# Side-chain changes in a minibinder against the tail terminator

The target was the tail terminator protein.

Target sequence: MAHLRTQIFDAVKARLVAIPTFAEPEKVVRGRKGAIRQEKLPALTLTWSDSNEPASMRPSSGPNGEDGYDRSLPLSIVVHLRDDDPELEFDEICVEVEAAMGSDIQLGGLVIEALLESERHFVNNQTGTSLGAGSINYRIAYKTLAADPQQAAL

Starting minibinder: DEKKEEELEKAYEKLEKAAEEALEKAEEELKKGDGPSHPVVFWVSVKTPEGKQLWLSFFLRAKGSPEKAEKLIEKYKEKAQKAVKS

This is the structural model for those sequences.
């Protein structure tokens, strides 16, 4: 069984691949290591919005009196764009992503809540190209057992 | 035509390989520093001898200011473009 955080990334991926724009293989990937060719855009990369996940110990908060951790995952849905008007394309993708994520903010009961925290459109003028990037950032509140981070303590 | 498609694919493969090598070095530099890392996306392009522009999008994580990340990415973009010519 994977860490609950991995299960959360998998659940988010499952919702995003249900969007027709992102249904093809490799359109939604956690932590890309290779290049994305322009004909395969737009595409999404799932990652941390920063490298820090705050946690708070909750003594005896588990279902059998076990200790638990309340955790706040900063999940980023990074958008790779390829359009002459990347601002409009980003807005259109935000509509699709926010609808998919907002249809069930508890991710099927896996988390306490997955809430939109911020959106950012990236500007990259140093390449001399139209910029095609942004992020849709979620704050995901979830709980694990302190001794078993694979299990939700909901 | 089929011959042009093969030439474009070879150009993409050279650019991808050069960009991946430069990406490894850029990631090492971009991970230096204190504080949280954040996602950075950038584009790398090269023109074939026939004038066709080829584009690749990359994802990296970086620490520090966005301005520092942009300068390092530009440095490694130039390096990748030189490697494609060799």
């Amino acid at each position: 069984m994977a860490h609950l955080r991995t299960q959360i990334f998998d659940a988010v991926k499952a919702r995003l691949v249900a969007i027709p724009t992102f249904a093809e293989p490799e359109k939604v990937v956690r932590g890309r290591k290779g290049a994305i060719r322009q004909e395969k855009l737009p595409a999404l990369t799932l990652t941390w919005s920063d490298s820090n996940e705050p946690a708070s110990m909750r003594p005896s908060s588990g279902p059998n009196g076990e200790d638990g951790y309340d955790r706040s995952l900063p999940l980023s849905i990074v958008v790779h764009l390829r359009d002459d008007d990347p601002e409009l394309e980003f807005d259109e993708i935000c509509v699709e992503v926010e609808a998919a994520m907002g249809s069930d903010i508890q991710l099927g009961g896996l988390v306490i809540e997955a809430l939109l925290e911020s959106e950012r459109h990236f500007v990259n003028n140093q390449t001399g190209t139209s910029l095609g990037a942004g992020s849709i950032n979620y704050r995901i509140a979830y709980k694990t057992l302190a001794a078993d981070p694979q299990q939700a303590a909901l | 035509d089929e011959k042009k498609e093969e030439e474009l694919e070879k150009a993409y493969e050279k650019l991808e390989k050069a960009a991946e090598e430069a990406l490894e070095k850029a990631e090492e530099e971009l991970k230096k520093g204190d504080g949280p890392s954040h996602p950075v996306v950038f584009w790398v392009s090269v023109k074939t001898p026939e004038g066709k522009q080829l584009w690749l999008s990359f994802f990296l994580r970086a620490k520090g200011s966005p301005e520092k990340a942009e300068k390092l990415i530009e440095k490694y973009k130039e390096k990748a473009q030189k490697a494609v010519k060799s």

All structures and changes in binding described here were predicted by computation, not measured.

## 1. K77->R

K77, in the binder's second helix, had no consistent contact with the target. With K77->R, predicted binding improved, and the variant became the working design. The arginine only grazed target T127 and T129. Its longer reach may have helped, but such light contacts hardly explained the gain.

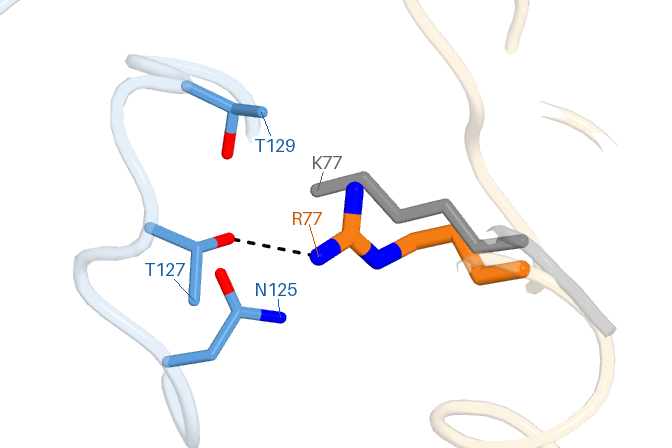
K77->R near target N125, T127 and T129, with the old binder laid onto the new pose (old side chain gray, new orange, target residues blue). Throughout, dashed lines are the polar contacts of just the one model drawn; only those that persist from model to model count as bonds in the text.

## 2. W43->Q + F59->T

Binder W43, on the first strand, lay against target L131, and binder F59, on the second, against target R32, T45 and T47. The pair proved a winner for predicted binding and was carried forward. Q43 hydrogen-bonded to the backbone of target G132, and T59 to target T45 and H80. Smaller polar side chains probably suited these polar partners, although neither change was tested alone.

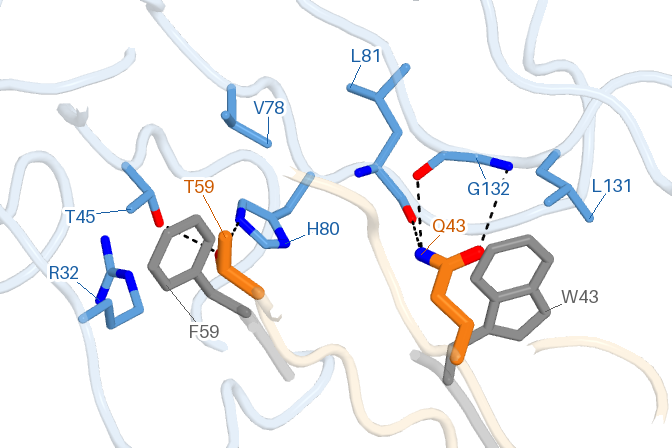
W43->Q + F59->T with target R32, T45, H80, L131 and G132.

## 3. V41->E + S57->N

On the binder's first strand, V41 contacted target H80 and A133. On the second, S57 paired its backbone with target I36 and hydrogen-bonded to target H80. For this variant, predicted affinity declined sharply, and it was discarded. No reliable bound arrangement emerged. Burying a charge or crowding the serine's site could each have been responsible.

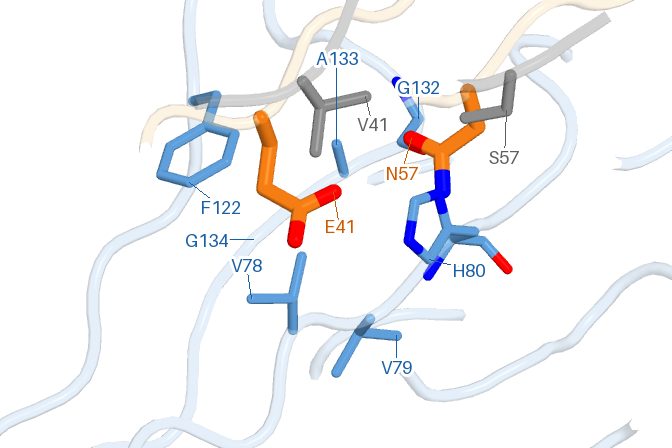
V41->E + S57->N laid onto the earlier design's pose, near target V78, H80, F122 and A133.

## 4. E9->F + R61->M

E9, in the binder's first helix, formed a salt bridge with target R37. R61, on its second strand, hydrogen-bonded to target T47 and the backbone of target W48. The variant underperformed the working design in predicted binding and was dropped. F9 found no lasting partner, and M61 merely brushed target T47 and W48. Either loss of polar bonding might have explained the decline.

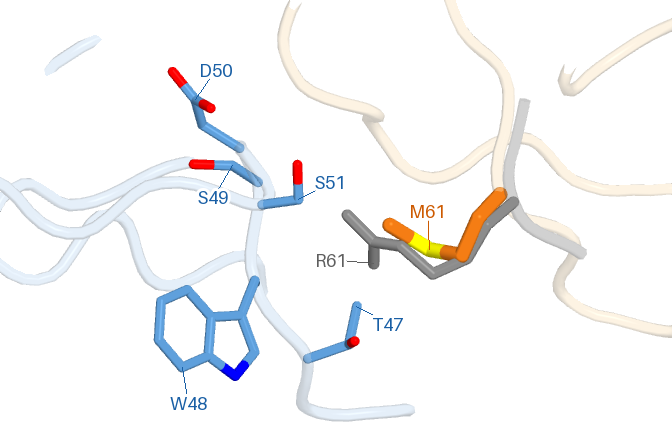
R61->M beside target T47, W48 and S49.

## 5. W55->Y + E74->T

Binder W55, on the second strand, met target Q38 through both backbone and side chain, while binder E74, in the second helix, touched target Q126. The pair was predicted to be roughly neutral and was not kept. Y55 retained the backbone bonds, reached target L131 and hydrogen-bonded to target D83, whereas T74 lost contact. Gains and losses may have cancelled.

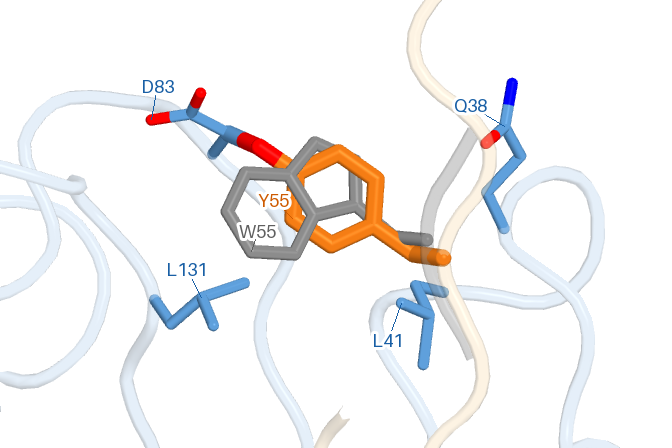
W55->Y with target Q38, L41, D83 and L131.

## 6. Y12->W + E70->Q

Y12, in the binder's first helix, rested on target R37 and E39 and hydrogen-bonded to the latter. E70, in its second helix, skimmed target V123. Predicted binding held, and the working design was unchanged. W12 lay against target R37 and Q38 without the hydrogen bond, and Q70 made no regular contact. Aromatic packing apparently sufficed at position 12.

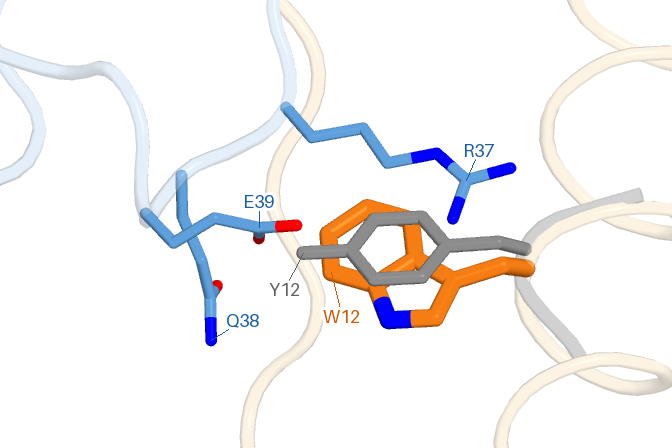
Y12->W against target R37, Q38 and E39.

## 7. W55->A + R61->M

Both changes fell on the binder's second strand, where W55 engaged target Q38 and R61 bonded to target T47 and W48. This combination was a winner in the predictions and became the working design. A55 preserved the backbone bonds to target Q38 and also touched target L131, while M61 again made only faint contact.

A methyl group may have let the strand settle more comfortably, though the changes were not separated. The tolerance of M61 here suggested that E9->F had been the liability in variant 4.

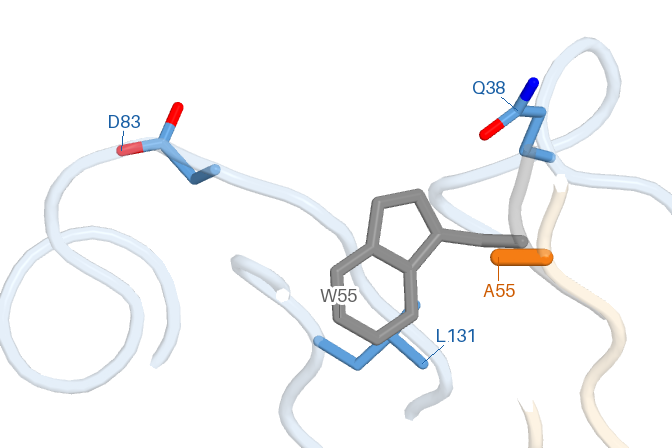
W55->A with target Q38, D83 and L131.

## 8. E16->P + L54->M

Binder E16, in the first helix, formed a salt bridge with target R37, and binder L54, on the second strand, lightly touched target Q38. Predicted affinity fell steeply, and the variant was rejected. M54 leaned on target Q38, but the salt bridge vanished, as did the hydrogen bond from binder Y12 to target E39. Proline, which lacks a backbone NH and distorts helices, was the likelier cause.

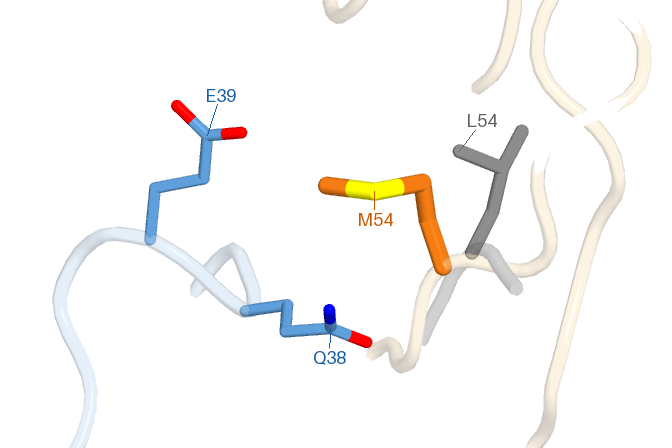
L54->M beside target Q38 and E39.

## 9. Y12->W + Q53->P

Y12, in the binder's first helix, now hydrogen-bonded to target Q38 and E39 while resting on target R37. Q53, on the binder's second strand, made a backbone hydrogen bond to target Q38. The variant matched the working design in predicted binding and was set aside. W12 again covered target R37 and Q38. P53 kept the backbone bond, which presumably used the carbonyl that proline retains.

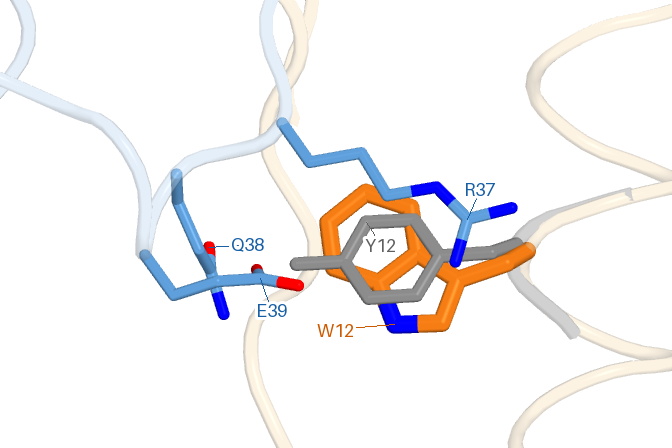
Y12->W with target R37, Q38 and E39.

## 10. Y12->W

Here the binder's helical Y12, which contacted target R37, Q38 and E39, was changed alone. The change was computed to be about neutral and was not adopted. Tryptophan stayed against target R37 and Q38 without the tyrosine's hydrogen bonds, implying that those bonds were replaceable.

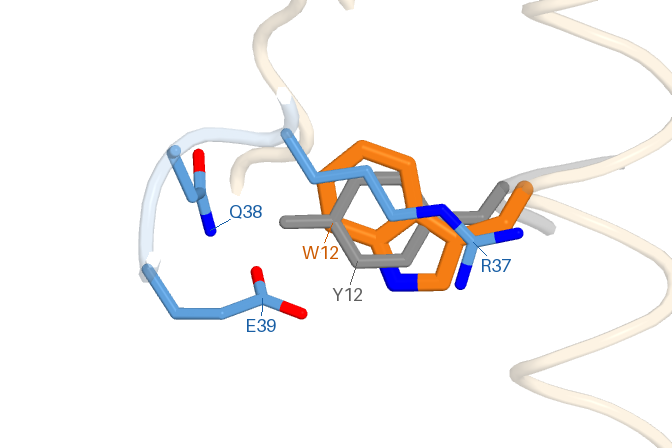
Y12->W alone, next to target R37, Q38 and E39.

## 11. S45->R + R77->S

Binder S45, on the first strand, grazed target T129 and L131. Binder R77, in the second helix, by now hydrogen-bonded to target Q126. Predicted binding was essentially unchanged, and the working design stood. R45 reached the backbone of target L81 and R82, while S77 lost touch with the target. One arginine's new bonds may have compensated for the other's removal.

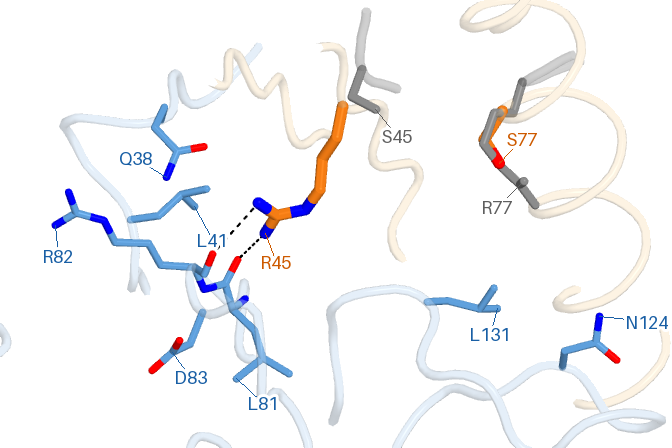
S45->R + R77->S, with target L81, R82, D83 and L131 drawn.

## 12. Q43->F

Q43, on the binder's first strand, contacted target L131 and hydrogen-bonded to the backbone of target G132. The change was a loser for predicted binding and was discarded. The ring touched target N124, L131, G132 and A133 but could not supply that bond. Binder P36 and S37 also lost contacts with target D50 and S51, suggesting that the added bulk shifted the binder.

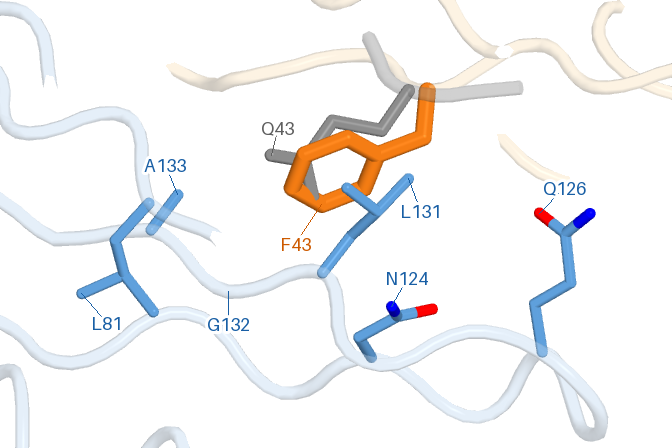
Q43->F among target N124, L131, G132 and A133.

## 13. Q43->W + S57->I

These changes replaced two hydrogen-bonding residues on the binder's strands: Q43, bonded to target G132, and S57, bonded to target H80. Predicted affinity declined greatly, and neither was kept. W43 met target N124 and L131, and I57 met target I36, Q38, L41 and H80. Both side-chain hydrogen bonds disappeared, along with the salt bridge from binder E16 to target R37. Hydrophobic contact seemed a poor substitute.

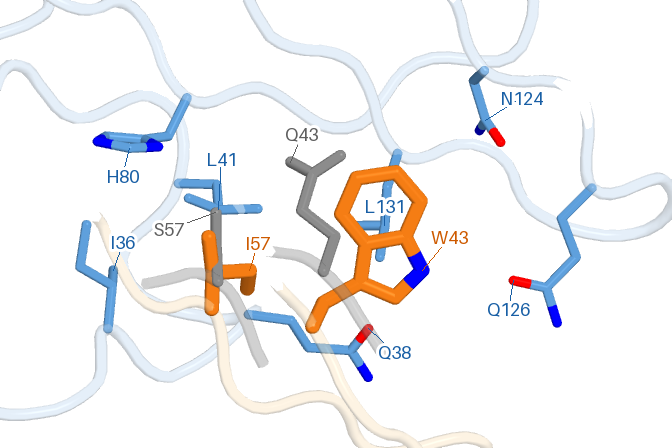
Q43->W + S57->I with target I36, L41, H80, N124 and L131.

## 14. Y12->F + I73->M

Y12, in the binder's first helix, touched target R37, Q38 and E39, whereas I73, in its second, had no persistent partner. The variant equalled the working design in predicted binding and was not retained. F12 lay against target R37 and Q38, and M73 remained uninvolved. The ring at position 12 again appeared more important than its hydroxyl.

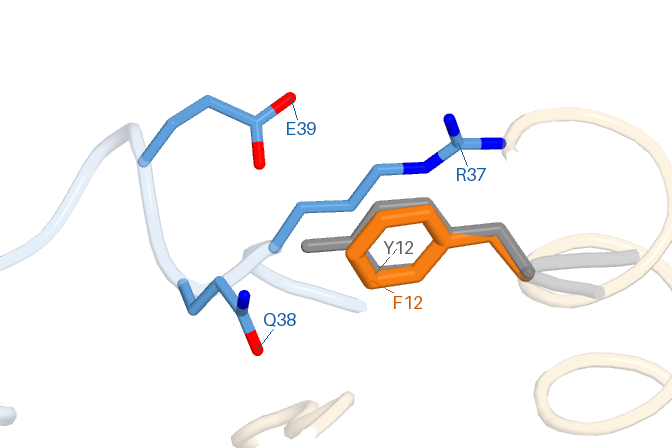
Y12->F beside target R37, Q38 and E39.

## 15. A55->L

A55, on the binder's second strand, paired its backbone with target Q38 and touched target L131. Leucine was predicted to weaken binding, so alanine stayed. The backbone bonds survived, but contact with target L131 was lost, as was the bond from binder R77 to target Q126. The branched side chain may have fitted poorly, though size alone was an incomplete explanation, since tyrosine and tryptophan had been accommodated earlier.

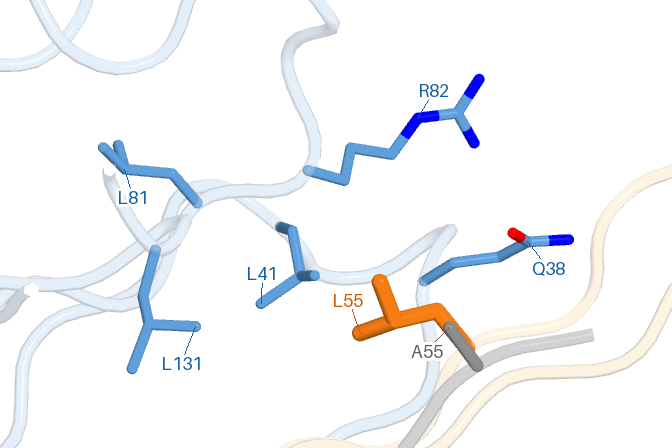
A55->L with target Q38, L41, R82 and L131.

## 16. P39->V + S57->M

Binder P39, on the first strand, sat against target T47, S49 and V78, while binder S57, on the second, bonded to target I36 and H80. Predicted binding worsened greatly, and the pair was rejected. V39 moved toward target R120 and F122. M57 touched target L41 and H80 but lost the hydrogen bond to the histidine, and binder Q43 lost its bond to target G132. Every variant replacing S57 had fared this poorly, which implicated the serine, although each carried another change.

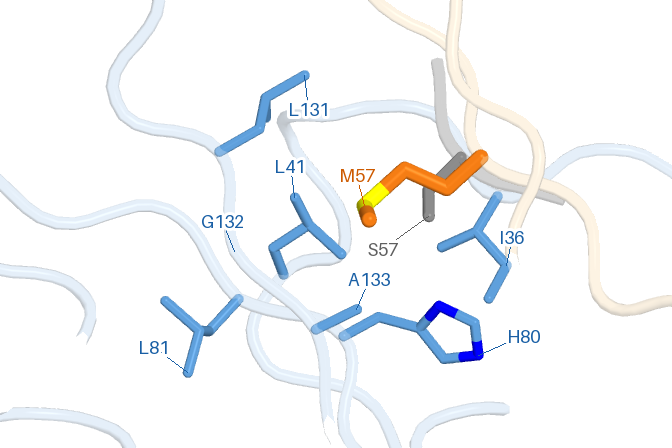
S57->M near target I36, L41, H80 and L131.

## 17. Q43->F + A55->D

On the binder's strands, Q43 bonded to target G132, A55 bonded to target Q38, and both touched target L131. The combination was a loser in predicted binding and was dropped. D55 gained a salt bridge with target R82, but F43 again forfeited the bond to target G132. Since Q43->F had been unfavorable alone, the aspartate could not be blamed, though it did not rescue the variant.

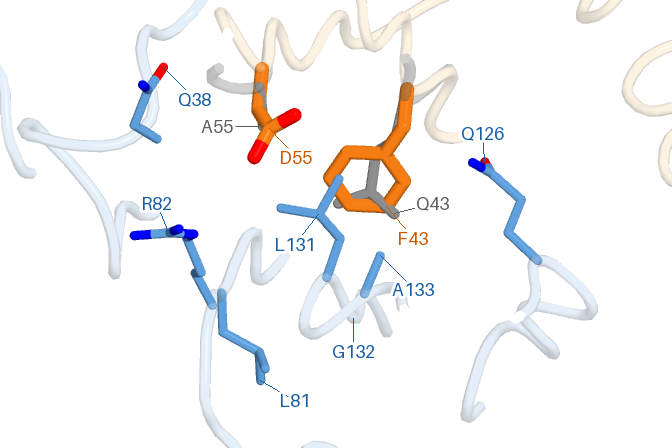
Q43->F + A55->D with target Q38, R82, L131 and G132.

## 18. E9->R + S45->G

E9, in the binder's first helix, paired with target R37, and S45, on its first strand, brushed target T129 and L131. Predicted affinity declined, and the working design was retained. R9 had no stable partner, and G45 only skimmed target T129. As in variant 4, the lost salt bridge was a plausible cause, here with possible charge repulsion, although glycine may also have loosened the strand.

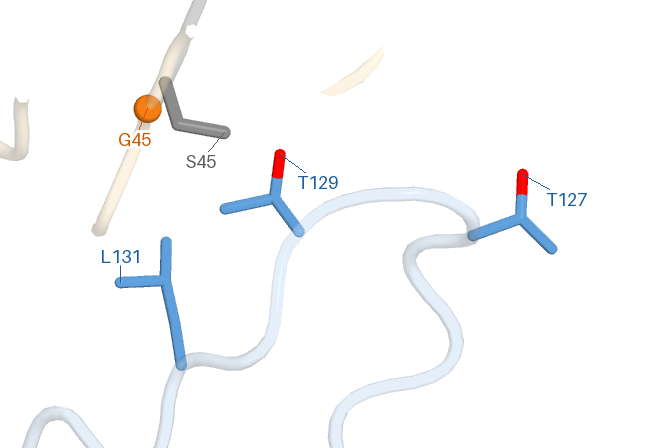
S45->G near target T127, T129 and L131.

## The resulting design and the target's preferences

The best design was variant 7, carrying K77->R + W43->Q + F59->T + W55->A + R61->M. It was predicted to bind far better than the starting design, with a confidently modelled interface.

Final sequence: DEKKEEELEKAYEKLEKAAEEALEKAEEELKKGDGPSHPVVFQVSVKTPEGKQLALSFTLMAKGSPEKAEKLIEKYREKAQKAVKS

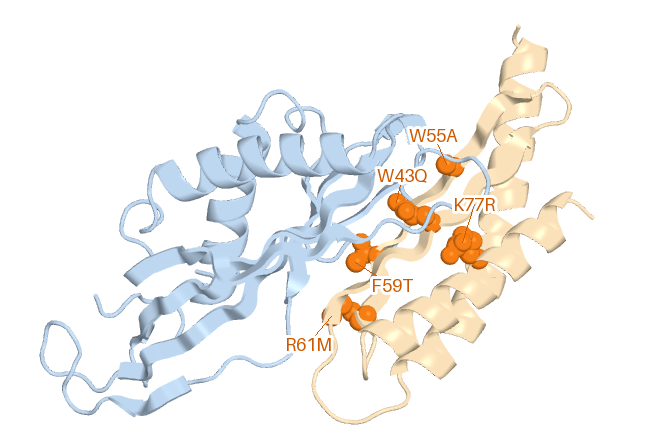
The final complex, with the target pale blue, the binder pale orange and side chains differing from the start as orange spheres.

The predictions favored a binder whose second strand paired with the target backbone, through binder positions 55 and 57 meeting target Q38 and I36. Along the binder's strands they favored compact or polar side chains: alanine at 55, serine at 57 and threonine at 59 (both bonding to target H80), and glutamine at 43 to reach the target G132 backbone. Binder P39 and V41 supplied nonpolar packing against target V78, H80 and F122, and the binder's P36 and S37 held the target loop around S51.

In the binder's helices, the predictions favored glutamates at 9 and 16 facing target R37, an aromatic ring at 12 (tyrosine, phenylalanine or tryptophan), and arginine at 77 near target Q126. They disfavored phenylalanine at 43 and leucine at 55. Less certainly, because the changes came in pairs, they argued against enlarging S57, placing a charge at 41, putting proline at 16 or removing the acid at 9.